# Reading a minibinder interface on flavodoxin

The binder covers a patch of Campylobacteraceae flavodoxin made of a short helix and neighboring loops, where nonpolar side chains lie among charged groups and exposed backbone. It is an 89-residue minibinder that meets this surface with three helices and a loop.

Target sequence: MNDLAIFYGSTSGATQEVCELIANNLSADIYDVKCANTEDFKRYNKFIFASSTYGDGALQDDWAEKINLLDEIDFHGKTVALVSIGNQERHAENFCSSIVDFLPKIKGANLVGQSELDGYKFEKSSAFINDKFIGLCVDFKGDSKWKSRVLKWCEKVKKEF

Starting binder sequence: NSEEGEHAQYLSGFSNADLASLGEALIDRIRSTSSSQRAADYAYVLSLIAYKIEENLEAGDGASGEEEAAFRAAIEELRREVERVRRAQ

The predicted pose of the binder on its target:
Amino acid sequence: MNDLAIFYGSTSGATQEVCELIANNLSADIYDVKCANTEDFKRYNKFIFASSTYGDGALQDDWAEKINLLDEIDFHGKTVALVSIGNQERHAENFCSSIVDFLPKIKGANLVGQSELDGYKFEKSSAFINDKFIGLCVDFKGDSKWKSRVLKWCEKVKKEF
Amino acid sequence: NSEEGEHAQYLSGFSNADLASLGEALIDRIRSTSSSQRAADYAYVLSLIAYKIEENLEAGDGASGEEEAAFRAAIEELRREVERVRRAQ
């Protein structure tokens, strides 16, 4: 059992594939949030929460159904990083915005894992603050170098866990 | 308030400039949602942001007089939005 767990919500498989790369690099346990329960979250003190962003900035459907399970967790003393997959062209006005929906749910956590713009171009993102994303934001289909982006982030974030 | 301090710990890794920018992003989310519960959830985060900026200023964060005034104006803006949302509930 690893100390870090990834809980992901994925419909098309892109978020899952990104999370599998992260899990291999950081030595994390990995959960599809569709199958998770409160006791799965309670086993860990270090988390990655990962969701695609759809429509007008909405969470992936399984996360939307399960996010209120986080209300049962006291995040004081725990560490959380956020990950989103978006599409710069198709969802340019809400690129990876859905991960801000986790903020009310992780009150008291140590929030880590900011990432750089690194040439991304979109119209608007709630997750892009000042000059950085509050988590890892990946354009899986539109960025042919997405693996390098993910690995660079893993090297930085492992020092924050 | 000790509860706000405990909840605001997740903001400790952000500068006051980052916190102000996050507040603006969450105001945009409040204005774009039709869900009163989501608006209330975001407004609580705004109240934590305002608390954290103020705590940092009182702890002697190295902001200049002009920077401090700007951050105190940002605190007032955030708290006005919180009050607006809560009155609409």

Every structure and outcome here is computed, and none comes from a measurement. Each round edits the template, meaning the best design so far, and is judged against it. Edited positions always belong to the binder.

## Helix 2 and its neighbors

Round 1. Binder A17 has no steady contact, while R29 forms a salt bridge with target D101, hydrogen-bonds to the G57 backbone and lies against S97, V100 and S126. What follows from A to N at position 17 with R to L at position 29?

Prediction: The design ranks about level with the template, which stays. N17 grazes target N130, L29 grazes target V100 and S126, and binder S21 gains a hydrogen bond to N130. The arginine may be dispensable, or the paired changes may offset each other.

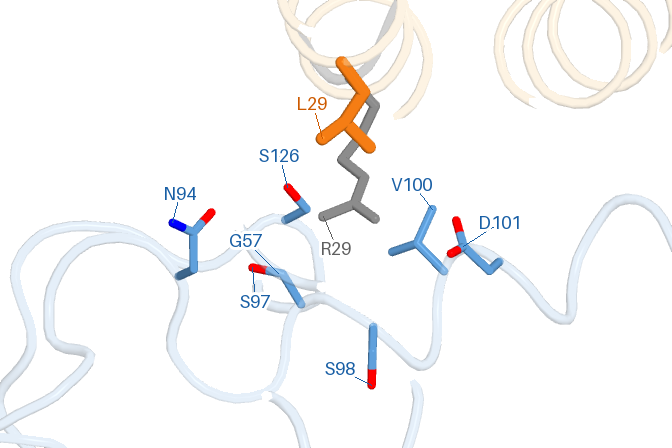
R to L at position 29 near target G57, V100, D101 and S126, with the old side chain gray, the new one orange and target residues blue. Throughout, dashed lines are the polar contacts of just the one model drawn; the discussion ignores those that don't recur across predictions.

Round 2. With binder R29 still paired with target D101, how does R to F at position 29 fare?

Prediction: It scores below the template. F29 only brushes target D101 and S126. Since the leucine design also lacks the salt bridge, a poor fit of the rigid ring may be the difference, although that design carries a second edit.

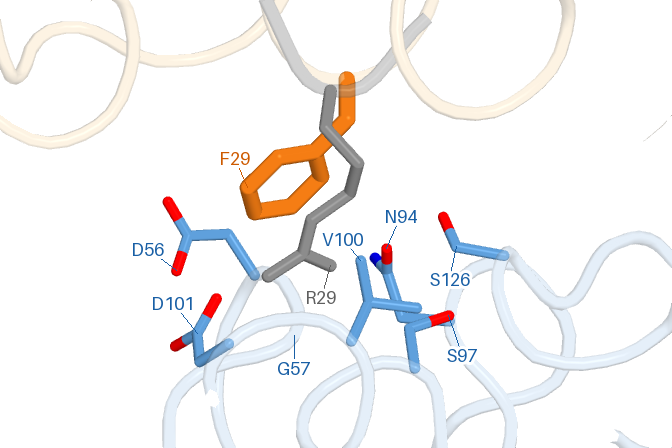
R to F at position 29, with target G57, V100, D101 and S126.

Round 3. Binder D18 hydrogen-bonds to target N130, and binder D41, in helix 3, rests on target P104. What about D to L at position 18 with D to P at position 41?

Prediction: The pair is computed to be unfavorable. L18 meets target I129 and P41 stays on P104. Binder Y42 gains packing against target D101, but binder F14 leaves target I134. Either the missing hydrogen bond or proline's disturbance of a helix could be responsible.

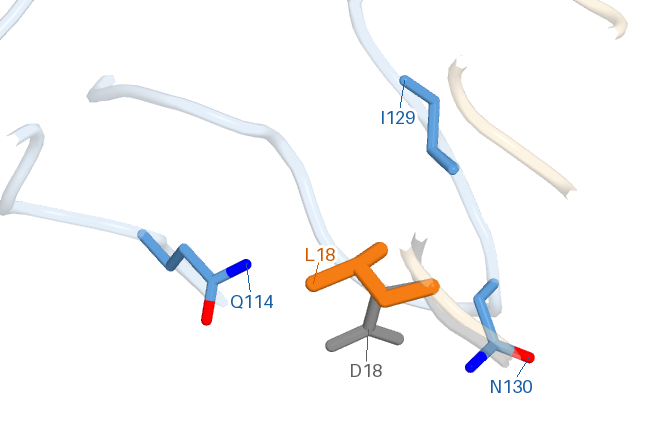
D to L at position 18, with target Q114, I129 and N130.

Round 4. Binder L22 nestles against target L103 and I129. What does L to Y at position 22 do?

Prediction: By the model, this design is less likely to bind. Y22 keeps I129 but loses L103, while binder R38 gains a hydrogen bond to the target G57 backbone. This nonpolar spot probably accommodates leucine more easily than a large ring with a polar tip.

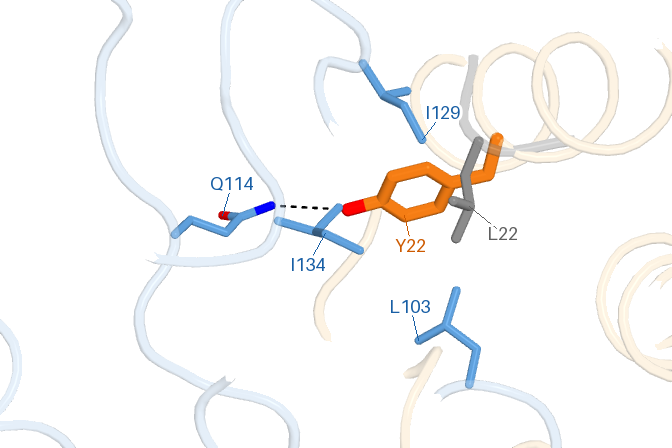
L to Y at position 22, among target L103, I129 and I134.

Round 5. Binder D18 still hydrogen-bonds to target N130. How does D to L at position 18 perform alone?

Prediction: It ranks worse. L18 lies against target I129 and N130 without the hydrogen bond, and binder F14 again loses target I134. The position seems to prefer a polar group, and proline need not be the cause of round 3's decline.

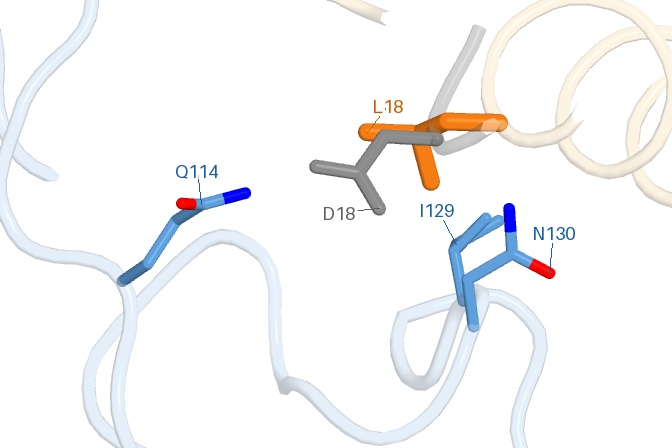
D to L at position 18, beside target Q114, I129 and N130.

Round 6. Binder S21 makes only glancing contact with target I129 and N130. What comes of S to W at position 21?

Prediction: The edit is computed to be unfavorable. W21 settles against N130, and binder R29 adds a hydrogen bond to the target S97 backbone. These gains do not explain the decline.

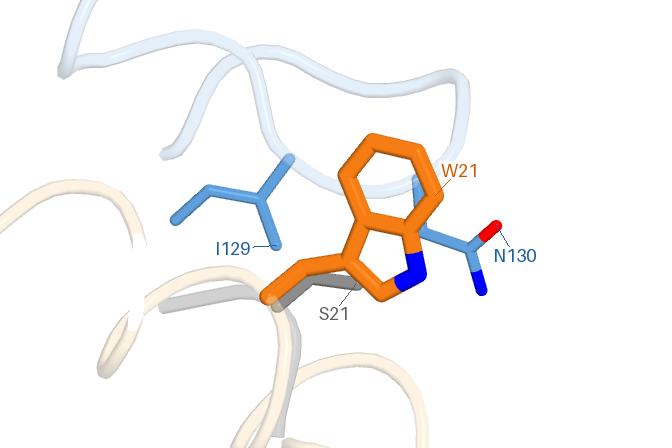
S to W at position 21, with target I129 and N130.

## Helices 1 and 3 along the target helix and loop

Round 7. Binder H7 leans on target K107 and shares a backbone hydrogen bond with G108, while binder G13, in the loop, has no lasting contact. What is the effect of H to D at position 7 with G to P at position 13?

Prediction: The design scores far above the template and replaces it. D7 keeps both contacts and adds a hydrogen bond to target H76. P13 skims target L111, and binder Y42 gains packing against target D101. The new bond may secure helix 1 and proline may stiffen the loop, but their contributions cannot be separated.

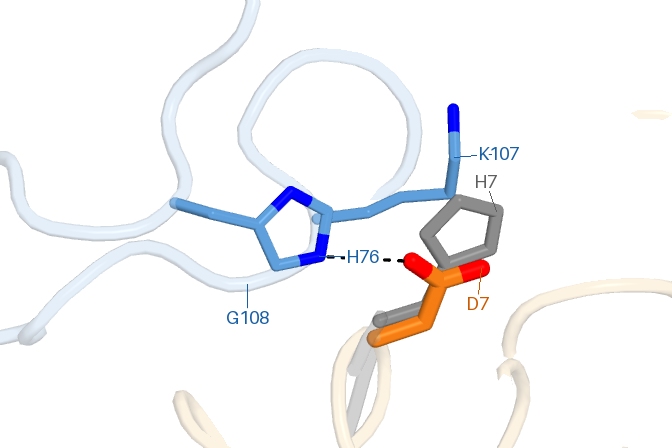
H to D at position 7, with target H76, K107 and G108.

Round 8. In the new template, binder V45 sits on target P104. How does V to L at position 45 compare?

Prediction: It ranks worse. L45 reaches both target L103 and P104, so lost contact is no explanation. Perhaps the longer side chain crowds the space between the helices.

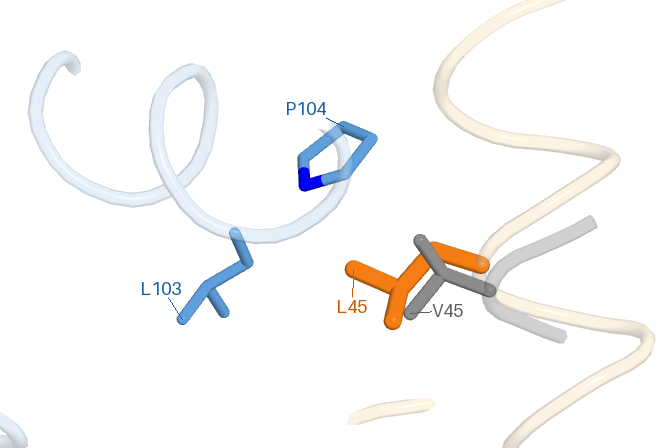
V to L at position 45, against target L103 and P104.

Round 9. Binder D41 touches target P104 and now forms a salt bridge with K105. What happens with D to Y at position 41?

Prediction: The model makes binding less likely. Y41 contacts both residues and hydrogen-bonds to K105, while binder Y42 loses target P104. A neutral hydrogen bond is probably a poor substitute for the charge pair.

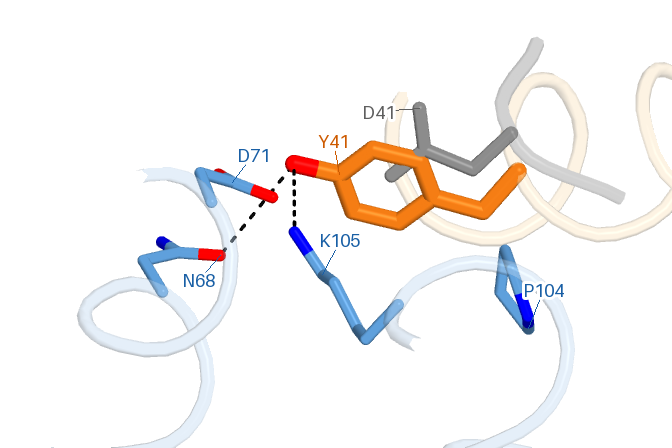
D to Y at position 41, near target P104 and K105.

Round 10. Binder D7 engages target H76, K107 and G108. Binder Y10 lies against target L103, I106, K107 and A109, hydrogen-bonding to the backbones of L103 and A109. What results from D to L at position 7 with Y to T at position 10?

Prediction: This design scores far below the template. L7 makes no steady contact, whereas T10 touches target I106 and hydrogen-bonds to the G108 and A109 backbones. Binder E6 loses a backbone bond to target H76, and binder R38 its salt bridge with target D101. The detachment of position 7 is a plausible cause, though this round does not isolate it.

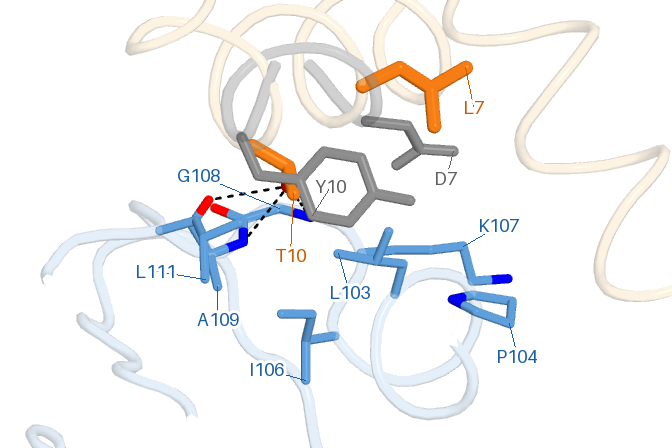
Y to T at position 10 and D to L at position 7, with target L103, I106, K107, G108 and A109.

Round 11. Binder Y42 hydrogen-bonds to target D101 and rests against it and P104, which binder V45 also touches. What about Y to R at position 42 with V to M at position 45?

Prediction: Together they are computed to be unfavorable. R42 forms a salt bridge with D101, and M45 covers target L103 and P104. However, binder R38 loses its own bridge to D101, binder L26 leaves target V100, and binder Y10 loses its backbone bond to target A109. The long replacements may shift the whole binder.

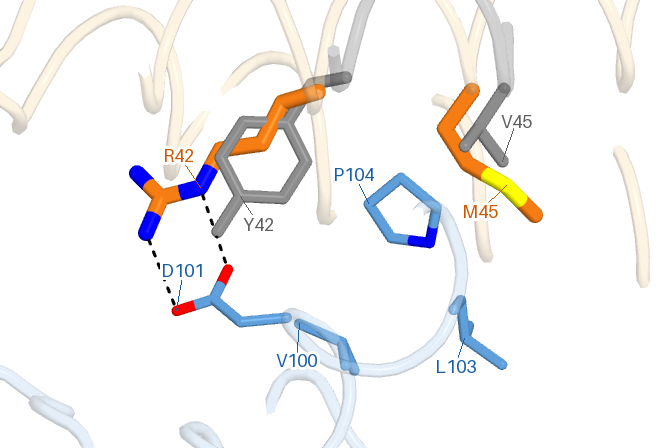
Y to R at position 42 and V to M at position 45, with target V100, D101, L103 and P104.

Round 12. Binder A25, in helix 2, abuts target S126, and binder D41 contacts target P104 and K105. Where does A to S at position 25 with D to V at position 41 rank?

Prediction: It ranks far worse. S25 hydrogen-bonds to the S126 backbone, while V41 keeps P104 but cannot pair with K105. Every design replacing D41 has declined, suggesting that its charge matters, although the serine may share the blame.

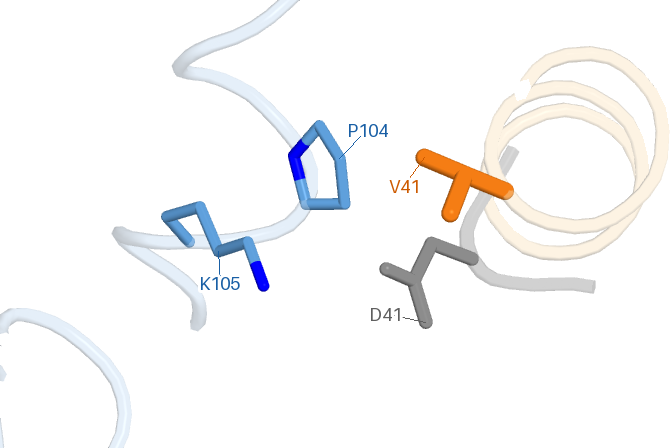
D to V at position 41, with target P104 and K105.

Round 13. Binder Y10 still spans target L103, I106, K107 and A109. What does Y to T at position 10 do alone?

Prediction: The design is more likely to bind, by the model, and becomes the template. T10 hydrogen-bonds to the backbones of target I106, G108 and A109 and fits against I106 and L111, while binder V45 gains target L103. A short hydroxyl-bearing side chain seems well suited to this exposed backbone. That points to the leucine at position 7 as the liability in round 10.

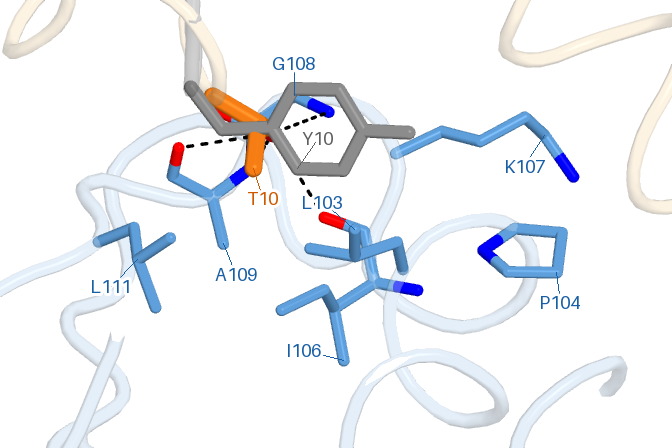
Y to T at position 10, with target I106, G108, A109 and L111.

## The binder loop and the interface rim

Round 14. Binder F14 lies on target L111 and I134, and binder Y44 on target K107. What follows from F to K at position 14 with Y to F at position 44?

Prediction: The result scores far below the template. The binder cannot be placed reliably, so its new contacts are unknown. Putting a charge against a nonpolar patch seems more disruptive than removing a hydroxyl, but neither edit is tested alone.

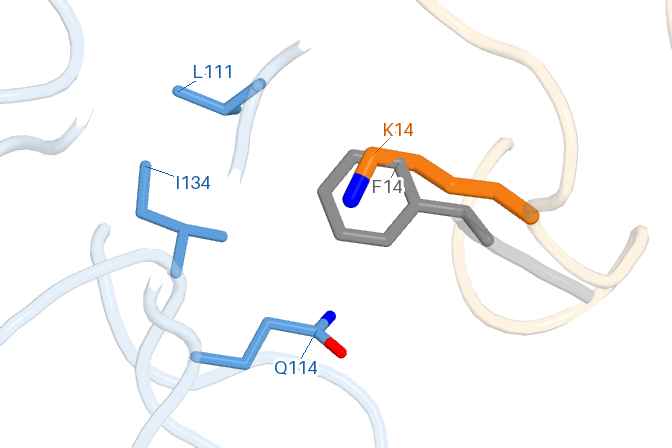
F to K at position 14, with target L111, Q114 and I134.

Round 15. Binder D18 now touches target I129 as well as hydrogen-bonding to N130. How does D to Q at position 18 fare?

Prediction: It ranks better and is carried forward. Q18 keeps I129 and hydrogen-bonds to target Q114. The binder P13 backbone also bonds to Q114, and binder F14 gains target Q114 and I129. Glutamine offers more reach than aspartate and a polar tip that leucine lacks, which may help seat the neighboring loop.

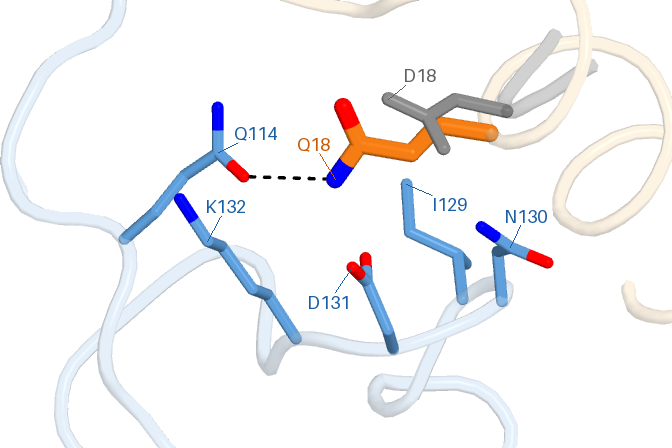
D to Q at position 18, with target Q114, I129 and N130.

Round 16. Binder Q18 links target Q114 and I129. What is the effect of Q to T at position 18?

Prediction: The edit is computed to be strongly unfavorable. T18 hydrogen-bonds to target N130 instead. Binder P13 loses its bond to Q114, and binder F14 and S21 both leave I129. Polarity alone appears insufficient when the side chain is too short to reach Q114.

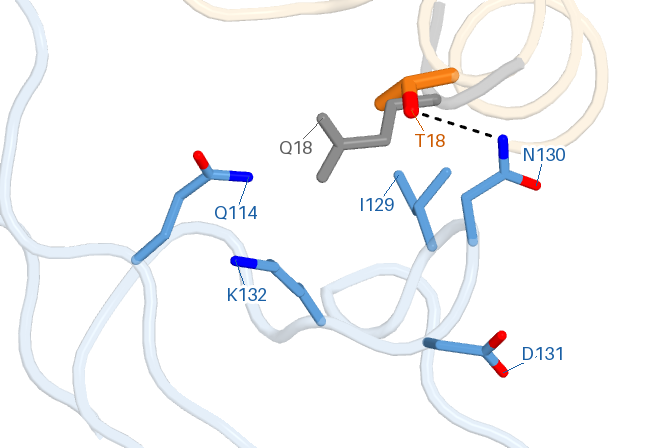
Q to T at position 18, with target Q114, I129 and N130.

Round 17. Binder E6 only brushes target H76 and G108. What does E to K at position 6 do?

Prediction: The design scores about the same, and the template stays. K6 touches the same residues just as lightly, so charge probably matters little at this peripheral position.

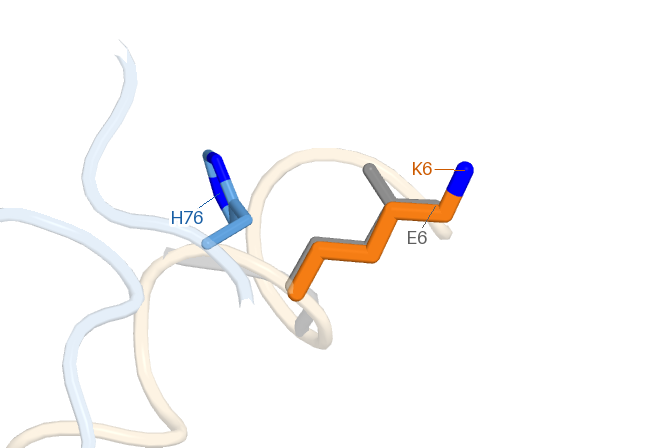
E to K at position 6, near target H76.

## The whole interface

The best design is the template from round 15, which ranks far better than the start and has a confidently predicted interface. It carries H to D at position 7, Y to T at position 10, G to P at position 13 and D to Q at position 18.

Final binder sequence: NSEEGEDAQTLSPFSNAQLASLGEALIDRIRSTSSSQRAADYAYVLSLIAYKIEENLEAGDGASGEEEAAFRAAIEELRREVERVRRAQ

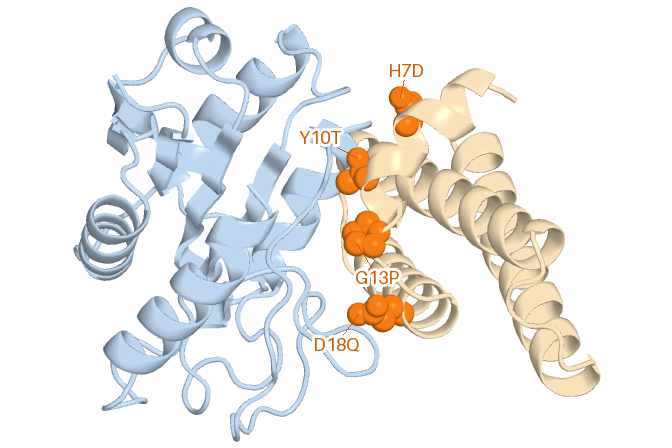
The final complex, with the target pale blue, the binder pale orange and side chains that differ from the start as orange spheres.

The predictions favor short polar side chains where helix 1 meets the target loops: aspartate at position 7 for target H76, and threonine at 10 for the backbone from I106 to A109. Proline at 13 accompanies them, though its own contribution is unresolved. Position 18 does best with glutamine, long and polar enough to bond to target Q114.

In the favored nonpolar core, binder F14 covers target L111 and I134, binder L22 meets target L103 and I129, and compact binder V45 sits on target L103 and P104. Nearby, the predictions favor keeping aspartate at 41, although its salt bridge to target K105 is absent from the final model. Binder R29 and Y42 engage target D101, but the arginine may be replaceable.

The computed results discourage bulky rings at positions 21, 22, 29 and 41, longer side chains at 45, leucine or threonine at 18, and probably leucine at 7 or a charge at 14. On this surface they favor matching length and polarity over simply adding contact.